# Nanobody edits against a DUF1330 domain-containing protein

The target is a DUF1330 domain-containing protein from Bacteroidota.

Target sequence: MEPNTSERLYITLLLFVKGGKENVFLEYEAAVLPILPKYNGMLHYRIRPEQTAYIQPKEDVPYEIHLVSFASDTDFDNYRQDPERQQYTPLFQESVEKIVLVKGHIMS

Starting nanobody, numbered sequentially along the chain: QLQLVESGGGLVQAGGSLRLSCTASGSTIRMGWFRQGPGKEREFVAVIFVSSGRKYYVDSVKGRFTISRDNAKNTLYLQMNSLKSEDTAVYYCAAVSSNNVEKRYWGKGTRVTVSS

A model of the two together, with the target as the first chain:
Amino acid sequence: MEPNTSERLYITLLLFVKGGKENVFLEYEAAVLPILPKYNGMLHYRIRPEQTAYIQPKEDVPYEIHLVSFASDTDFDNYRQDPERQQYTPLFQESVEKIVLVKGHIMS
Amino acid sequence: QLQLVESGGGLVQAGGSLRLSCTASGSTIRMGWFRQGPGKEREFVAVIFVSSGRKYYVDSVKGRFTISRDNAKNTLYLQMNSLKSEDTAVYYCAAVSSNNVEKRYWGKGTRVTVSS
Repeated sequence: MEPNTSERLYITLLLFVKGGKENVFLEYEAAVLPILPKYNGMLHYRIRPEQTAYIQPKEDVPYEIHLVSFASDTDFDNYRQDPERQQYTPLFQESVEKIVLVKGHIMS
Repeated sequence: QLQLVESGGGLVQAGGSLRLSCTASGSTIRMGWFRQGPGKEREFVAVIFVSSGRKYYVDSVKGRFTISRDNAKNTLYLQMNSLKSEDTAVYYCAAVSSNNVEKRYWGKGTRVTVSS
């Protein structure tokens, strides 16, 4: 019996984009998301919230919300260190105001 | 299904030049070149972002290779100048389509051999 997905590392990201830099952010995404499979990574959802998306509006609304997973912490670390991905760091720095990144495992 | 067709490979003497082409069957948001030398893993060479025109190169080819794109023909080019024996590889065109930003599509490759 194969283990269920509770052993995979799951990462939720809230991505806050600088005003006027949305196209630069989208170019960054187009560059880095295709690298995920090299490190056993998967994009599960990618959501663009509306400005009115908060049900309790105490916080800034992120530009995008992602759920990704990797087979291990090591795979995630290797993804971040990927030489091609590292070339795109200037796009991230130009476009992203802040990121909230939370990791965990699916409960079975 | 995005299809990519490379051409322009061949045999060239060190110090020479070669121009690779790659035509895509559909809309792309990013196109690039990778290469695989004998007994080596496939490595990044260059990329162009379709909308912004931004270009990135691996350090070993900077100043010698130029990536460009003809939007009307949906065709990617790699101008390779001052070629060295270490540039010998199968060169692969790669692209990301607007329909699935997480998937990279690959061509069949075109062989470049640089002789001394």

All structures and binding changes described here are computed predictions, not experimental observations.

## S51R

What does S51R do to the starting design?

Predicted binding is greatly reduced. The binder's S51 only grazes target E27. Arginine could in principle pair with that acid, but the mutant has no reliable modelled pose, perhaps because the long side chain lacks room. The starting design remains the current lead.

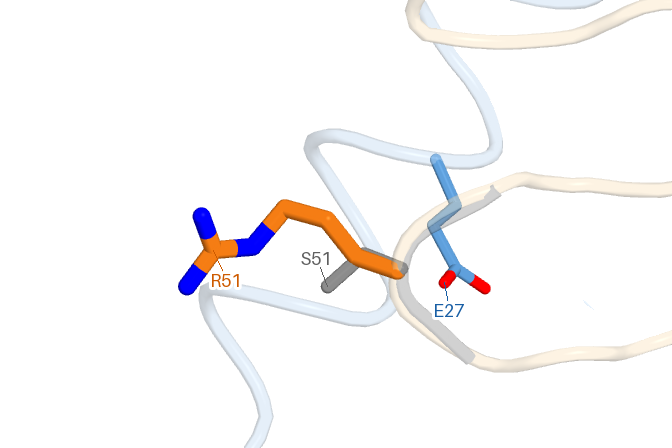
S51R overlaid on the earlier design's pose, with the old side chain in gray, the new one in orange and target E27 in blue. Each close-up shows one of several predicted models, with close polar atoms joined by dashes; a bond that most other predictions lack is treated as absent in the text.

## E102A

How does E102A affect binding?

The mutant is predicted to bind more tightly. The binder's E102 rests against target L43, while alanine contacts both L33 and L43. A small nonpolar group plausibly suits these leucines better than a long acidic one. Elsewhere, binder V101 gains contact with target R46, and binder R104 with target P34. This mutant becomes the current lead.

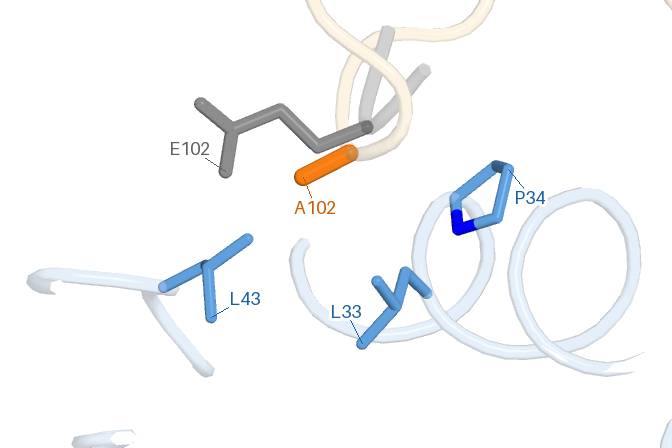
E102A with target L33, P34 and L43.

## F49I+R54I+A102T

What happens with F49I+R54I+A102T?

It is predicted to bind far worse than the current lead. In that design, binder F49 lies against target E27, A31, Y88 and L91, and binder R54 forms salt bridges with target E27 and E94. Isoleucine supplies neither the ring nor the charge, and threonine adds a polar branch beside the target's leucines. The mutant cannot be placed with confidence, and no single edit can be blamed.

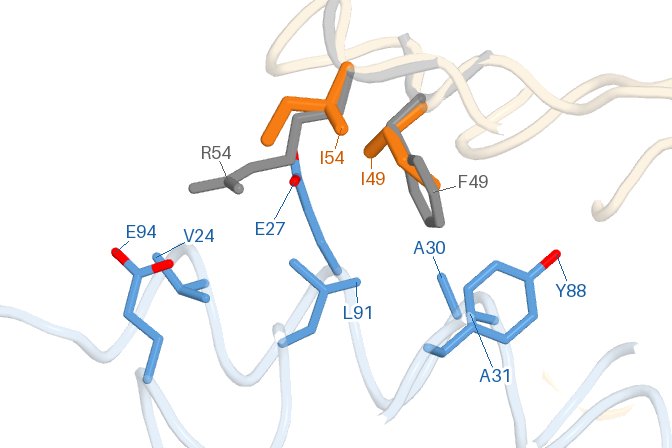
F49I and R54I overlaid on the earlier pose, with target E27, A31, Y88, L91 and E94.

## R30K+S52H+Y56T

How does R30K+S52H+Y56T compare with the current lead?

Its predicted binding is much weaker. Before the edits, binder R30 forms a salt bridge with target E84 and a hydrogen bond with Y88. Binder S52 hydrogen-bonds to target E27, and binder Y56 leans on target Y88 and L91. Lysine keeps the charge but changes the bonding geometry, histidine adds bulk, and threonine removes an aromatic surface. Any of these could matter, and there is no dependable pose to tell them apart.

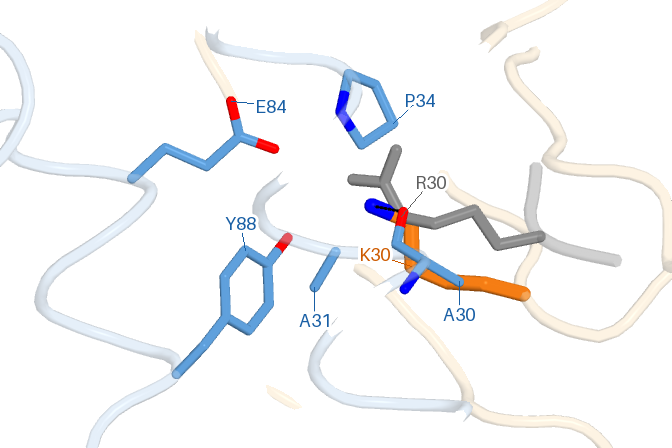
R30K with target A30, A31, P34, E84 and Y88.

## F49L+A102D

What is the effect of F49L+A102D?

Predicted binding is sharply reduced. Leucine offers less surface than binder F49 to the target patch around A31 and Y88, and aspartate puts a charge back near target L33 and L43. No trustworthy complex emerges, so the result speaks only to this pair of edits in this sequence.

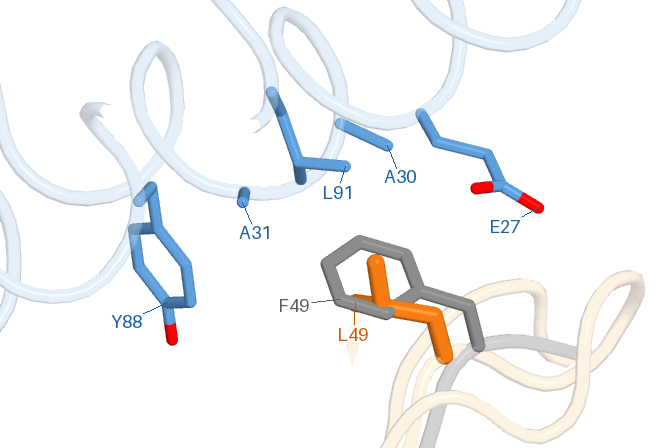
F49L with target E27, A30, A31, Y88 and L91.

## S52A+R54G+V96E

Where does S52A+R54G+V96E rank?

It is predicted to bind worse than the current lead. Binder A52 keeps the backbone hydrogen bond to target E27 but loses the side-chain one. Glycine at 54 gives up the salt bridges to target E27 and E94 and the contact with L91, while binder E96 reaches target A30 as well as P34. Binder I29 and S51 gain contacts around target E27, and binder A102 loses target L43. The losses appear to outweigh the gains.

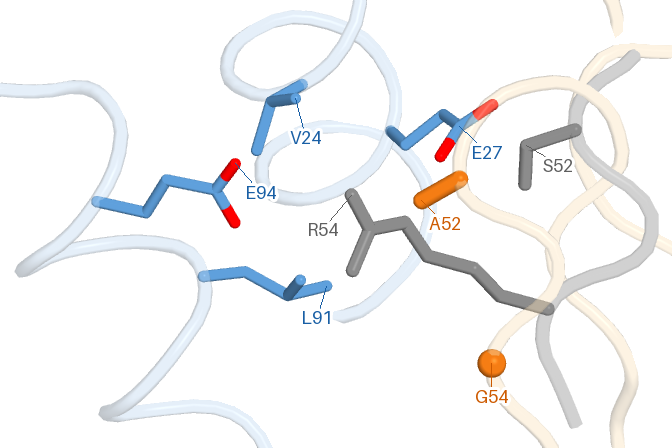
R54G and S52A with target V24, E27, L91 and E94.

## F49D+A102S

What follows from F49D+A102S?

The mutant is predicted to bind far more weakly. Aspartate replaces the binder's aromatic ring with a negative charge near target E27 and the largely nonpolar A31, Y88 and L91, which is probably unfavorable. Serine also adds polarity beside target L33 and L43. The pose is uncertain and the two effects cannot be separated. The current lead still carries E102A alone.

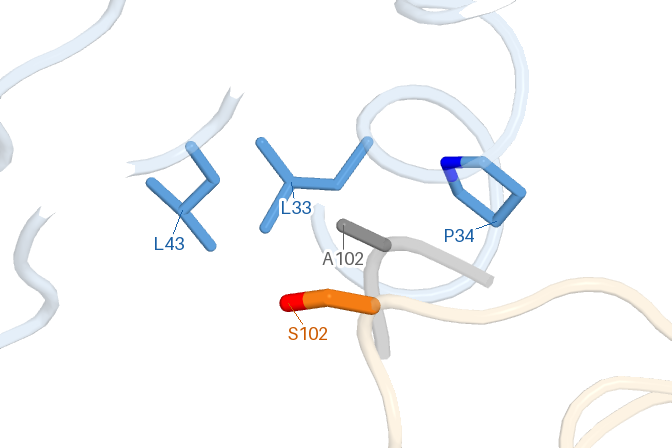
A102S overlaid on the earlier pose, with target L33, P34 and L43.

## F49M+R104N

How does the binder respond to F49M+R104N?

Predicted binding is greatly improved. Binder M49 keeps contact with target E27, A31 and Y88 but not L91. Binder N104 lacks arginine's salt bridge to target E84 and only brushes P34. Binder R30 also loses target A31, and binder R54 loses its bridge to target E27.

These lost contacts do not explain the gain. Flexible methionine may fit more easily, or arginine at 104 may carry a cost, but neither edit is tested alone. Both pass into the current lead.

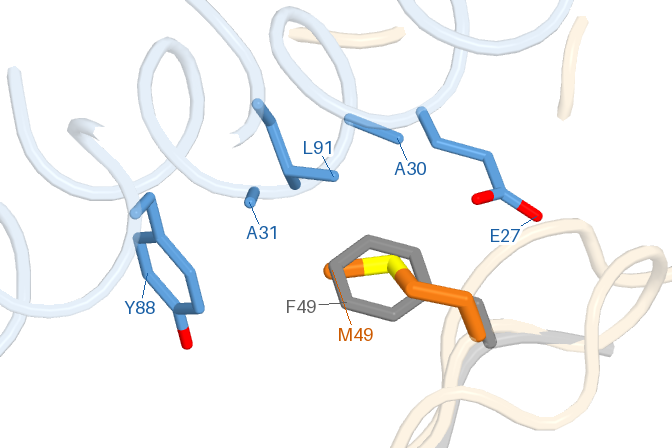
F49M with target E27, A30, A31, Y88 and L91.

## M49L+V101I+A102D

What does M49L+V101I+A102D change?

The mutant is predicted to bind better and becomes the current lead. The larger binder I101 keeps target R46 and also reaches E29 and A30. Binder L49 retains only target E27, binder D102 stays against target L33 and L43, and the backbone of binder S51 gains a hydrogen bond to target E27. Wider packing at 101 may help, though its share is not isolated.

L49 and D102 also occur in the poorly ranked F49L+A102D mutant, which differs from this one only in having V101 and R104. The same pair can thus belong to very differently ranked designs.

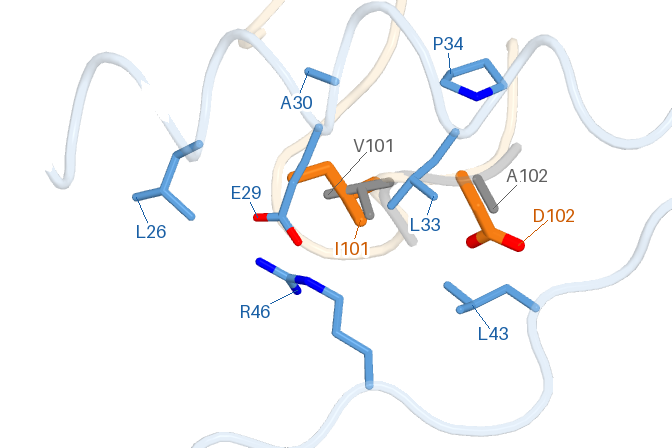
V101I and A102D with target E29, A30, L33, L43 and R46.

## I29P+V50Q+R54Y

How does I29P+V50Q+R54Y fare?

Predicted binding falls steeply. Proline at binder position 29 keeps target A30 but loses L26, and position 50 only skims target E27 with either side chain. Tyrosine at 54 trades the target's E94 and L91 for contact with Y88 and a hydrogen bond to the Q87 backbone. Meanwhile binder Y56 loses target Y88, and binder Y57 loses its backbone bond to target Q87. The new ring may be displacing its neighbors from their partners.

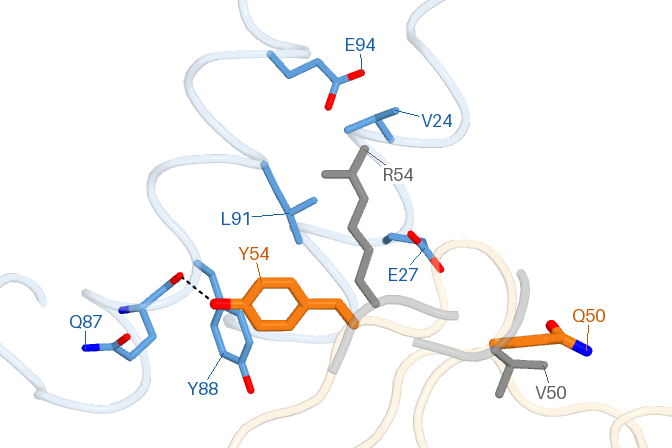
R54Y and V50Q with target E27, Q87, Y88, L91 and E94.

## V47F+S51T

What comes of V47F+S51T?

This mutant is predicted to bind much worse. Binder V47 lightly touches target E84 and Y88, whereas the larger phenylalanine makes no lasting target contact. Binder T51 keeps the backbone bond to target E27 and adds packing there. Binder R30 gains a hydrogen bond to target Y88, but binder Y57 loses its bond to target Q87. Extra bulk may shift the fit, although these modest changes hardly explain so large a drop.

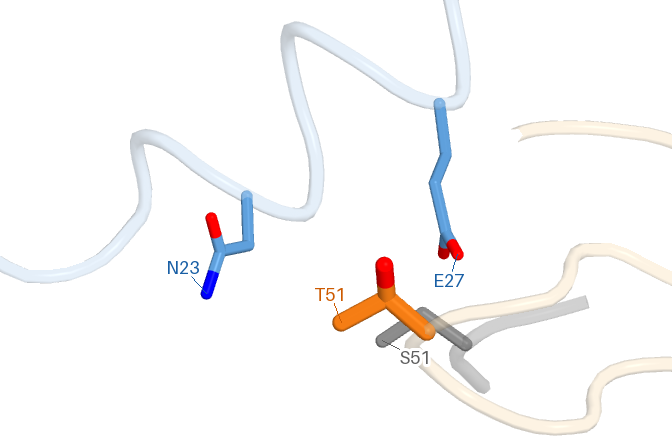
S51T with target N23 and E27.

## R54S+I101V

Does R54S+I101V alter binding?

Predicted binding is strongly reduced. Serine cannot reproduce binder R54's salt bridge to target E94 and is probably too short to reach L91. Valine trims the binder side chain that spans target E29, A30 and R46. Both parts of the interface may suffer, but the mutant has no reliable placement to confirm it.

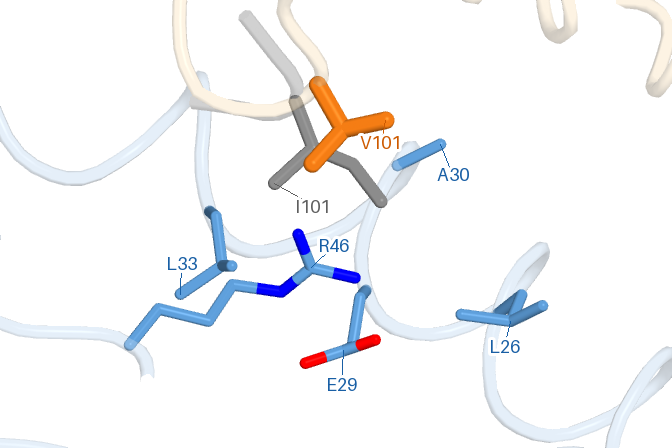
I101V overlaid on the earlier pose, with target L26, E29, A30, L33 and R46.

## R30I

What does R30I do on its own?

The binder is predicted to bind far more weakly. In the current lead, binder R30 simply rests against target A30, a contact isoleucine might seem able to make, yet no convincing pose results. That contact does not explain the loss. Arginine's charge near an acidic surface, or its influence on the binder's loop shape, may matter.

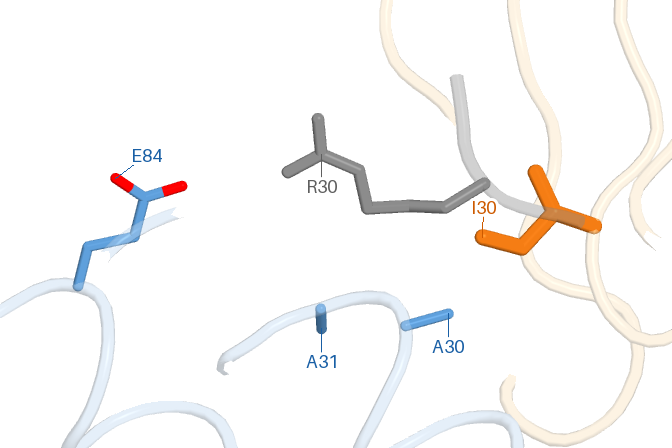
R30I with target A30, A31 and E84.

## Y56V+D102W

What is the outcome of Y56V+D102W?

Predicted binding is far worse. Both positions keep their partners: binder V56 meets target Q87 and Y88, and binder W102 meets target L33 and L43. Elsewhere the binder gains hydrogen bonds to the target backbone at A31 and P34, while its I29, R30 and S51 lose their respective contacts with target L26, A30 and E27. Shrinking one side chain and enlarging another may seat the binder less favorably.

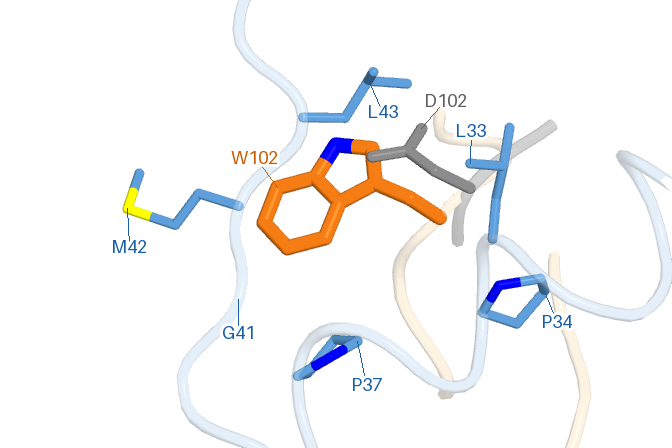
D102W with target L33, P34, P37, G41, M42 and L43.

## I29R+N104R

How does I29R+N104R rank against the current lead?

It is predicted to bind much more weakly. Binder I29 sits against the nonpolar target residues L26 and A30, where a charged arginine seems a poor match. N104R restores the starting residue in place of an asparagine that scarcely reaches target P34. The bound arrangement is uncertain, and either edit could be responsible.

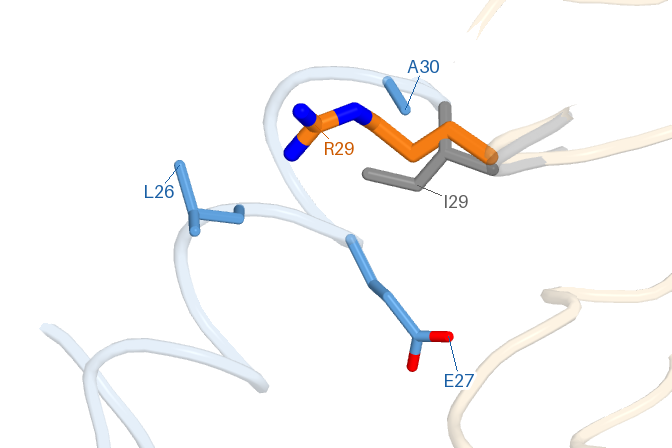
I29R overlaid on the earlier pose, with target L26, E27 and A30.

## R54M

What happens when R54M is the only edit?

Predicted binding is greatly reduced, so the current lead stands. Methionine is long and could plausibly cover target L91 as binder R54 does, but it cannot form the salt bridge with target E94. Although the mutant yields no dependable pose, this isolated edit suggests that arginine's charged end matters.

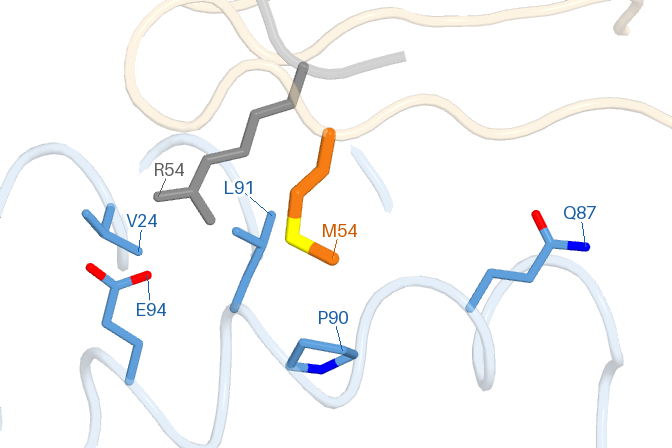
R54M with target V24, Q87, P90, L91 and E94.

## What this target wants from a binder

The best design in the series differs from the start by F49L+V101I+E102D+R104N and is predicted to bind far more tightly, with a confidently modelled interface.

Its sequence: QLQLVESGGGLVQAGGSLRLSCTASGSTIRMGWFRQGPGKEREFVAVILVSSGRKYYVDSVKGRFTISRDNAKNTLYLQMNSLKSEDTAVYYCAAVSSNNIDKNYWGKGTRVTVSS

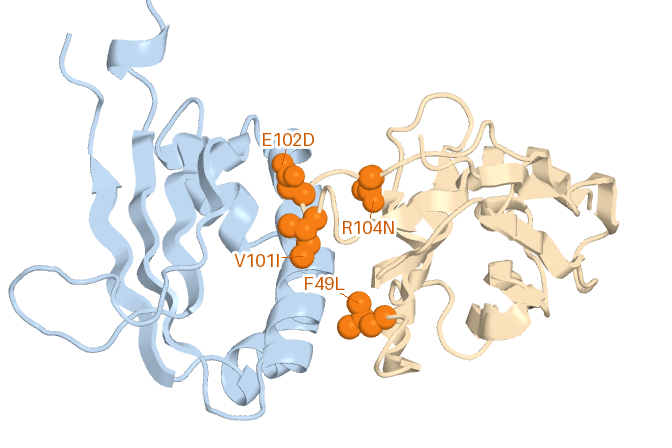
The whole final complex, with the target pale blue, the binder pale orange and side chains that differ from the start as orange spheres.

The predictions favor a binder that combines nonpolar packing on the target's helices with polar partners for its glutamates. The clearest evidence comes from single edits, which favor arginine over methionine at binder position 54, facing target E94 and L91, and arginine over isoleucine at 30. They also favor serine over arginine at 51. In the best design, binder S51 and S52 both hydrogen-bond to target E27.

Combined edits give less direct support for hydrophobic binder I29 against target L26 and A30, aromatic binder Y56 against target Q87 and Y88, and binder I101 across target E29, A30 and R46. Binder F44, Y57 and V96 complete the modelled interface at target E84, Q87 and the A30 and P34 patch, respectively.

Other preferences depend on context. Methionine or leucine at binder position 49 ranks well alongside N104. At 102, facing target L33 and L43, alanine is favored over glutamate, and the short aspartate is accommodated alongside I101 and N104.

The predictions argue against replacing the binder's R54 or R30 and against enlarging S51. Mutants with added bulk at binder position 47, tryptophan at 102, charge at 29 or 49, or no ring at 56 also rank poorly, though each of those changes comes with other edits.